The target is a DUF1254 domain-containing protein from Gammaproteobacteria.

Target sequence: MAQITDKMAQDAYIYGYSMDEAYKFFYETAVKTDTPLNRFQNIRHLADDTYTDHPTINNDTLHLQGWLDLSAEPVIISVPDMDKGRYWILHTMDMGHYTTSMIGSRTHGTKGGHFMFASRSWKGETPASVTEVIRVDSDILKVMGRIMATSKDDEKVALGYMDDWNVRTLSAYLGQPGPKATEHQWPDPASTNWLQRVNFVLCQGDMGTADKHWLAQYKETGLAPCNTKLSAAQMAAAKQGEKQGLAYLNALLPKMTSSEGLLGTRAELQNQKRDLFAEGTLIGQWGLPPEESVTLR

Starting minibinder: GETAEQYLDRLVSEGFSPKEAALRFAEIFERAGSPIAAAVMRILAKKEPKDEYERQEALDFISDRIDFFFTRDGLRLSDYL

Here is the predicted structure of the unmutated complex.
């Protein structure tokens, strides 16, 4: 009979915290709202109280947001060429709360393109017209697109660019029939615990393979991709681990006073660097580019 | 009412830097009882943009985390202004 220590249960929860937070956010914003995947939901307005007479108020952006599902096939986001000096960004984040790409005016100037997002394990040919392939470990991917509008007159130009942003499955991009969209059975947070949801997240793509060193350390807890058969002992340990893990994470808050205590990538963090991983877990990386992920000093 | 993102845009229009805006939201999250969100805002406030592109990027990161935490905690901005 495998034994589940309190420390193992606690550490498993700390590992899974950011994944569970990302999943609950996905559930709240896409599943509960019945929002289509692989589509933009455009936010097409500047703030009503934007001060239009002053040059400094020209920092408003138009937003495109959505969730990609890469489980059936890659998805291509197309961005038009834009006018000189136009700020734009395509920011993507995985279900571990890690930034997976930051494509935009800093990297490409005003040259647009066709950006193909694919599961790491996807085995197919990339069309020659694709500008860049972004391989990710998570089949579910948050997408945020932003386009600067500098005035009410400029907003019409920016809206024109926004209308040319699009999301297509690879098959749609090629004008071909494609595989059937995956029918997911999304765990409802009202009737599942963090471990059941994290096991689901690990099941969606290649995160389980990427994290197998971490998973091996906690296997007695039942933490594993696609594992839906948890013992009573594992369910009890998950509950205790959540209590102890959250207490541990809250105790770290006073230590989070420096950007140097910010995030490492999941692949860079090890159990022996538990405090660094726990700090990264609390912060999440949805607001940070990959090059700003840090190891502790 | 005014969304958290609309408030961010208004602060910027009133001359707040990304740092000043992030610190304002840290205070809001403290009043809302969200110390994790407040800590994240303080970390984002340490970013020192070197040009207009970095400045807009910093604002985008602030906006994304505000959306996440307001959604997660079910916050209404007006309750904490």
């Amino acid at each position: 009979m495998a034994q589940i220590t309190d420390k193992m249960a606690q550490d498993a929860y700390i590992y899974g915290y950011s994944m569970d937070e990302a999943y609950k956010f996905f559930y709240e914003t896409a599943v509960k709202t019945d929002t289509p995947l692989n589509r933009f939901q455009n936010i097409r307005h500047l703030a009503d109280d934007t001060y239009t007479d002053h040059p400094t108020i020209n920092n408003d952006t138009l937003h495109l947001q959505g969730w990609l599902d890469l489980s059936a096939e890659p998805v291509i986001i197309s961005v038009p060429d834009m006018d000189k000096g136009r700020y734009w960004i395509l920011h993507t984040m995985d279900m571990g709360h890690y930034t997976t790409s930051m494509i935009g005016s800093r990297t490409h100037g005003t040259k647009g393109g066709h950006f193909m997002f694919a599961s790491r394990s996807w085995k197919g040919e990339t069309p020659a017209s694709v500008t860049e392939v972004i391989r990710v470990d998570s089949d579910i991917l948050k997408v945020m697109g932003r386009i600067m509008a500098t005035s009410k007159d400029d907003e019409k130009v920016a809206l024109g660019y926004m209308d040319d942003w699009n999301v297509r499955t690879l098959s749609a991009y090629l004008g071909q029939p494609g595989p059937k969209a995956t029918e997911h059975q999304w765990p409802d947070p009202a009737s599942t615990n963090w471990l059941q949801r994290v096991n689901f997240v690990l099941c969606q793509g290649d995160m389980g393979t990427a994290d197998k060193h971490w998973l091996a350390q906690y296997k007695e807890t039942g933490l594993a991709p696609c594992n839906t058969k948890l013992s009573a002992a594992q369910m009890a340990a998950a509950k205790q681990g959540e209590k102890q893990g959250l207490a541990y994470l809250n105790a770290l808050l006073p230590k989070m006073t420096s950007s140097e205590g910010l995030l490492g990538t999941r692949a860079e963090l090890q159990n022996q660097k538990r405090d660094l991983f726990a700090e990264g877990t609390l912060i999440g990386q949805w607001g940070l580019p990959p090059e700003e992920s840090v190891t502790l000093r | 009412g005014e969304t958290a993102e609309q408030y961010l845009d208004r602060l910027v229009s009133e001359g707040f830097s990304p740092k000043e805006a992030a610190l304002r939201f840290a205070e809001i999250f403290e009043r809302a009882g969200s110390p994790i969100a407040a800590a994240v805002m303080r970390i984002l406030a340490k970013k020192e943009p070197k040009d207009e592109y970095e400045r807009q990027e910093a604002l985008d990161f602030i906006s994304d985390r505000i959306d996440f935490f307001f959604t997660r905690d079910g916050l209404r901005l007006s309750d904490y202004l």

All structures and binding effects here are computed predictions, not measurements.

## Trial 1: V40L

Problem: Is V40L, in binder helix 3, deleterious to binding?

Solution: Yes, it is predicted to be, so the starting design remains the baseline. Both side chains rest against target Ile283, but binder Val12 loses contact with target Asn59. The larger leucine may nudge the binder, though the local contacts offer no explanation.

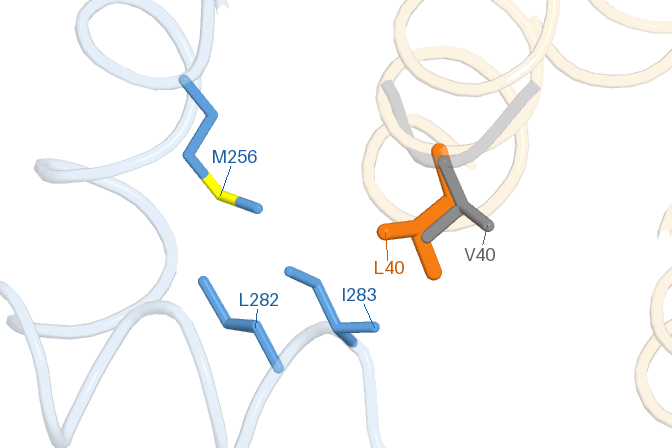
V40L, with the old side chain gray, the new one orange, and target Met256, Leu282 and Ile283 blue. Here and below, any dashes link polar atoms that lie close in one sampled model; only those that persist from model to model count as bonds in the text.

## Trial 2: R72M

Problem: Would passing over R72M, in helix 4, mean missing a better binder?

Solution: Yes, predicted binding improves greatly, and this becomes the baseline. Arg72 forms a salt bridge with target Glu21, whereas methionine lies against target Lys24 and Phe25. An aromatic ring and lysine's hydrocarbon stem plausibly suit a flexible, nonpolar partner.

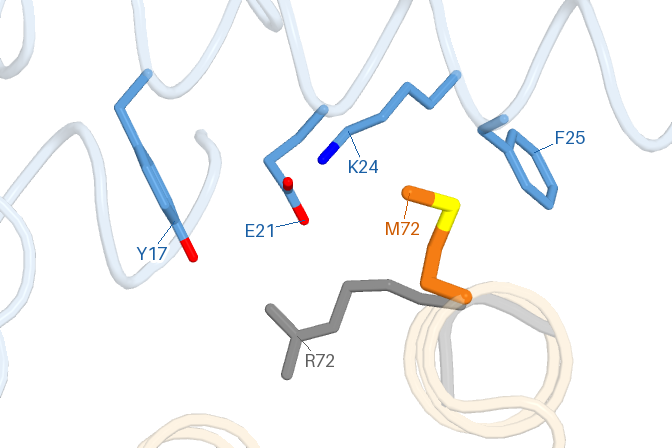
R72M beside target Tyr17, Glu21, Lys24 and Phe25.

## Trial 3: I43L, Y53W, D60E

Problem: Does combining I43L in helix 3 with Y53W and D60E in helix 4 weaken binding?

Solution: Yes, predicted binding falls sharply; the baseline stays. Binder residue 53 leaves target Tyr87, Ser105 and Arg106 for Thr99, Thr100 and Met102, while residue 60 moves its salt bridge from target Arg146 to Arg106. Leu43 still meets target Ile283. The binder shifts, and its Glu57 loses target Arg106. The larger helix 4 side chains may fit poorly, but no change is isolated.

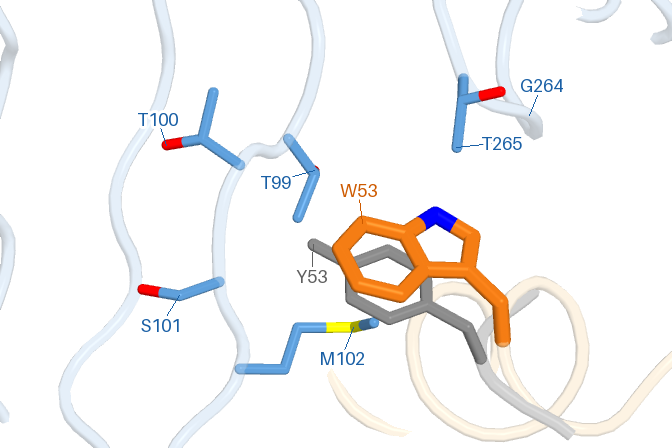
Y53W near target Thr99, Thr100 and Met102, with the old binder laid onto the new pose.

## Trial 4: D9R, S13R, I43L

Problem: Would D9R and S13R in helix 1, together with I43L, be worth keeping?

Solution: Yes, predicted binding improves, and all three join the baseline. Arg9 replaces a like-charge encounter with target Asp60 with a salt bridge. Residue 13, previously without a steady partner, pairs with target Asp48. Leu43 keeps target Ile283 and trades Met256 for Thr257 and Ser258. Matching the acidic loops is a plausible reason, although credit belongs to the set.

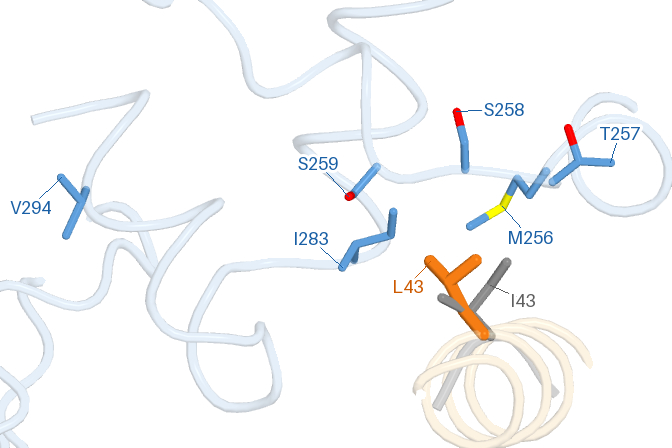
I43L among target Met256, Thr257, Ser258 and Ile283.

## Trial 5: K47R, S63E, D67Y

Problem: True or false: with K47R in a loop and S63E and D67Y in helix 4, binding falls below the baseline.

Solution: False; predicted binding is similar, and none is kept. Arg47 pairs with target Glu292, and Tyr67 leans on target Phe25. Glu63 turns a hydrogen bond with target Arg146 into a salt bridge but approaches target Asp60, where repulsion may offset any gains.

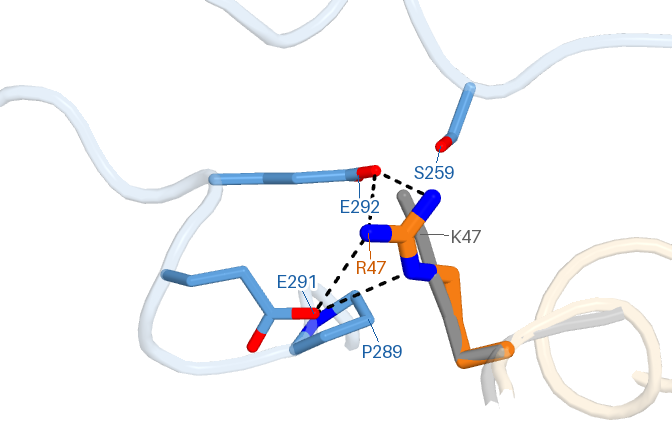
K47R near target Pro289 and Glu292.

## Trial 6: K47R

Problem: Is K47R alone deleterious?

Solution: No, it is predicted to be neutral; the baseline stays. Lysine grazes target Ser259, while arginine only brushes target Gly287 and Pro289. The Glu292 salt bridge does not recur, suggesting a peripheral position.

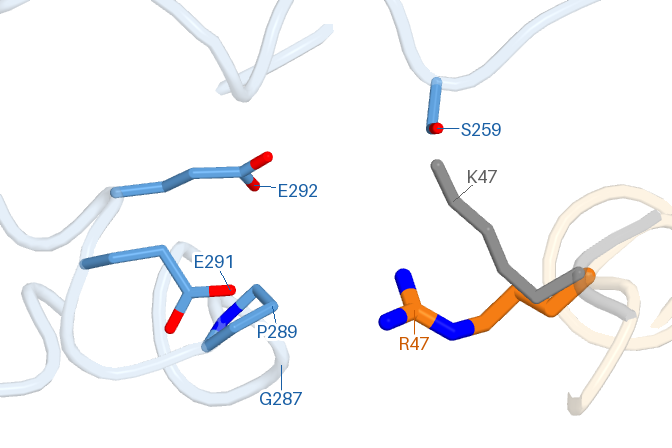
K47R near target Ser259, Gly287 and Pro289.

## Trial 7: Y53N

Problem: Would dropping Y53N, in helix 4, mean missing a better binder?

Solution: No, predicted binding is about the same, so Tyr53 stays. Asparagine gives up target Tyr87 but hydrogen-bonds to Ser105 and still touches Arg106, perhaps compensating for the missing ring.

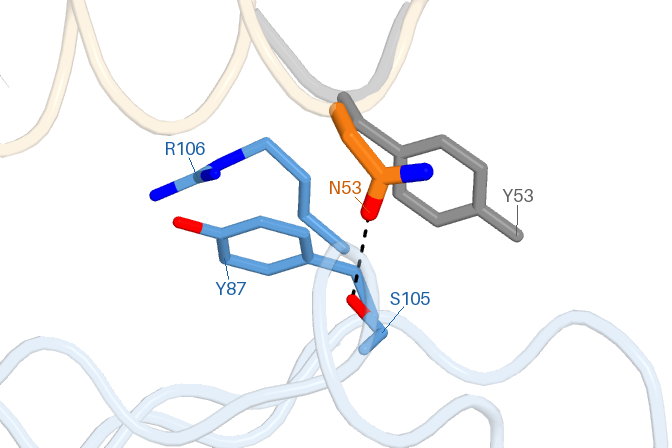
Y53N beside target Tyr87, Ser105 and Arg106.

## Trial 8: E5Q, I36S, F61A

Problem: Do E5Q, I36S and F61A, in helices 1, 3 and 4 respectively, weaken binding?

Solution: Yes, in the prediction, and none is kept. Gln5 scarcely reaches target His63, Ser36 loses isoleucine's packing against target Leu253 and Leu282, and Ala61 meets target Gly287 instead of His91 and Met102. Lost hydrophobic surface is a likely cause, but the individual costs are unknown.

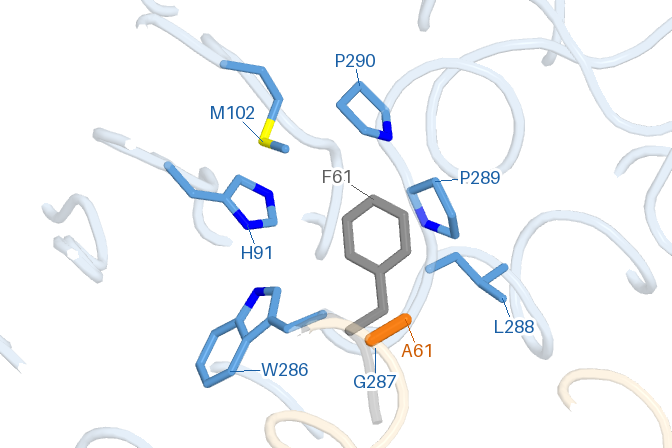
F61A near target His91, Met102 and Gly287.

## Trial 9: L44N

Problem: If L44N were adopted in helix 3, would it be worth keeping?

Solution: Not especially; modelled binding barely changes, and Leu44 stays. Neither side chain contacts the target consistently, which probably explains the tolerance.

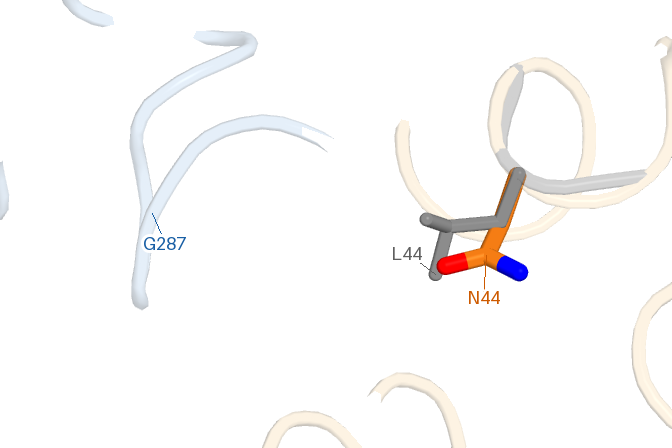
L44N with target Gly287.

## Trial 10: D64E

Problem: True or false: with D64E in helix 4, the design binds less well than the baseline.

Solution: False; it is predicted to bind about as well, and Asp64 stays. The longer glutamate exchanges a salt bridge with target Arg146 for hydrogen bonding and packing with target His91, apparently an even trade.

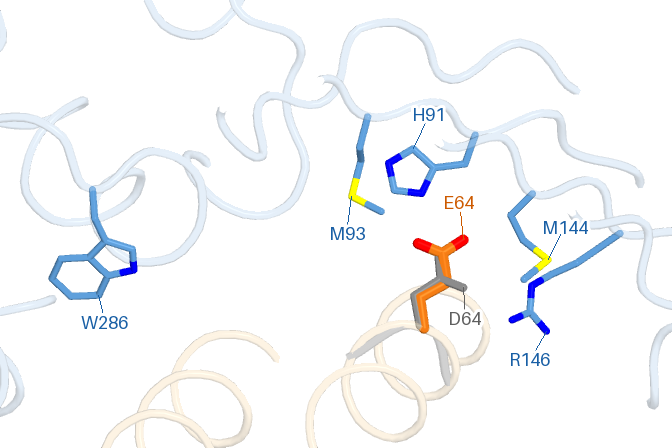
D64E beside target His91 and Arg146.

## Trial 11: R65Q

Problem: Is R65Q, in helix 4, deleterious?

Solution: No, its computed effect is neutral; the baseline stays. Arginine hydrogen-bonds to the backbone of target Ile283 and lies against Trp286, whereas glutamine touches target Gly287. The arginine's contacts therefore seem replaceable.

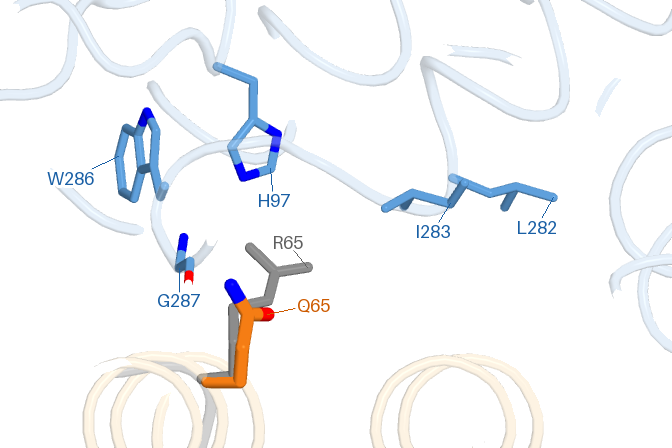
R65Q near target Ile283, Trp286 and Gly287.

## Trial 12: I36L, E57A, D64N

Problem: Would skipping the combination of I36L in helix 3 with E57A and D64N in helix 4 mean missing a better binder?

Solution: No, predicted binding declines, and none is kept. Leu36 retains target Leu253 and Leu282. Ala57 loses the salt bridge to target Arg106 and packing against Met102, while Asn64 holds target Arg146 by a hydrogen bond instead of a salt bridge. Binder Arg13 also loses target Asp48. Reduced charge pairing may explain the combined result.

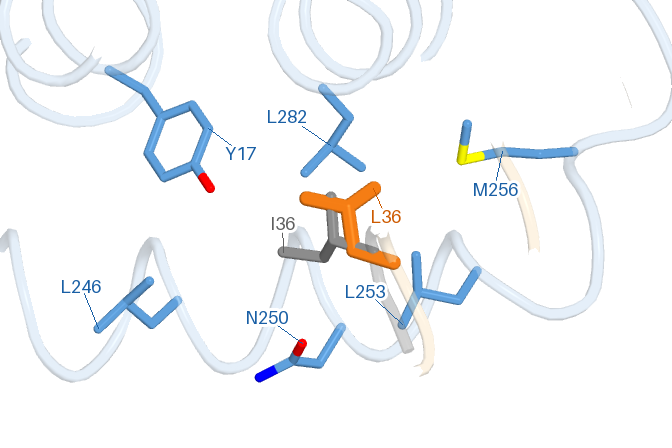
I36L beside target Leu253 and Leu282.

## Trial 13: D67S

Problem: Does D67S, in helix 4, weaken binding?

Solution: No, predicted binding looks unaffected, and Asp67 stays. Both aspartate and serine merely skim target Phe25, so the charge appears to contribute little.

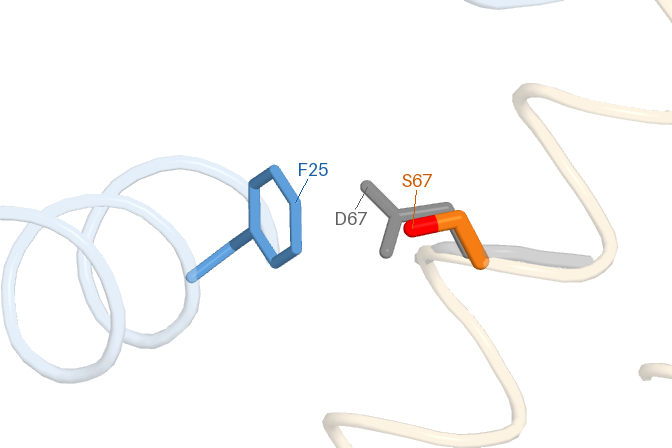
D67S with target Phe25.

## Trial 14: D67Q

Problem: Would D67Q, at the same position, be worth adopting?

Solution: Not especially; predicted binding hardly moves, and the baseline stays. Glutamine reaches toward target Phe25, Gln65 and Met144, but probably touches them too lightly to matter.

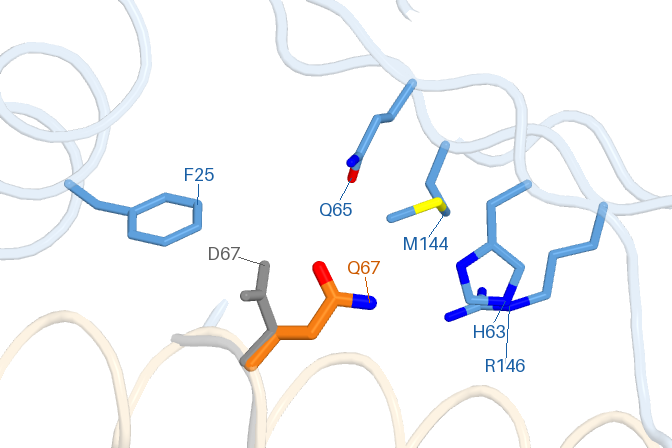
D67Q near target Phe25, Gln65 and Met144.

## Trial 15: R9D, R65M, M72R

Problem: True or false: with R9D in helix 1 and R65M and M72R in helix 4, binding falls below the baseline.

Solution: True; predicted binding is far weaker, and none is kept. Asp9 gives up the salt bridge to target Asp60 and contacts Asn59. Met65 keeps target Trp286 but loses the backbone hydrogen bond. Arg72 trades target Lys24 for Glu21, and the binder shifts. Undoing two earlier changes plausibly drives the loss, though neither is isolated here.

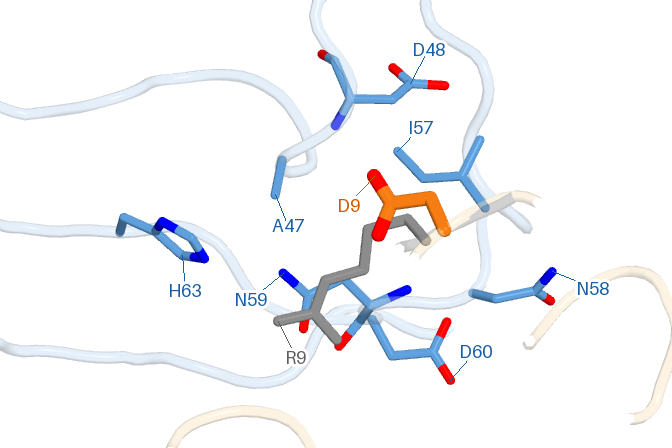
R9D near target Asn59 and Asp60.

## What this target wants

The best design comes from trial 4 and carries D9R, S13R, I43L and R72M. It is predicted to bind far better than the start, with a confidently modelled interface.

Final sequence: GETAEQYLRRLVREGFSPKEAALRFAEIFERAGSPIAAAVMRLLAKKEPKDEYERQEALDFISDRIDFFFTMDGLRLSDYL

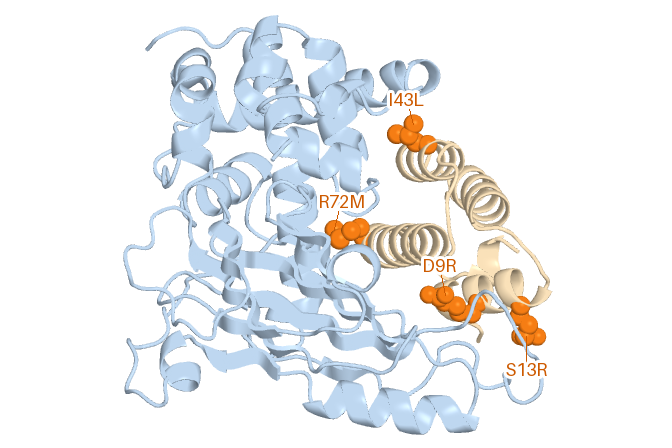
The final complex, with the target pale blue, the binder pale orange and side chains that differ from the start as orange spheres.

The predictions most clearly favor nonpolar methionine over arginine at binder position 72, against target Lys24 and Phe25. Grouped changes suggest positive side chains at 9 and 13 for target Asp60 and Asp48, acids at 57 and 60 for target Arg106 and Arg146, and hydrophobic bulk at 36, 43 and 61. Binder Phe68 lies against target Phe25, His97 and Trp286, but is untested.

Binder positions 44, 47, 53, 64, 65 and 67 tolerate the single changes tried without predicted gain. The predictions argue against leucine at 40, and against combinations that enlarge 53 and 60, shrink 36 and 61, or neutralize 57 and 64.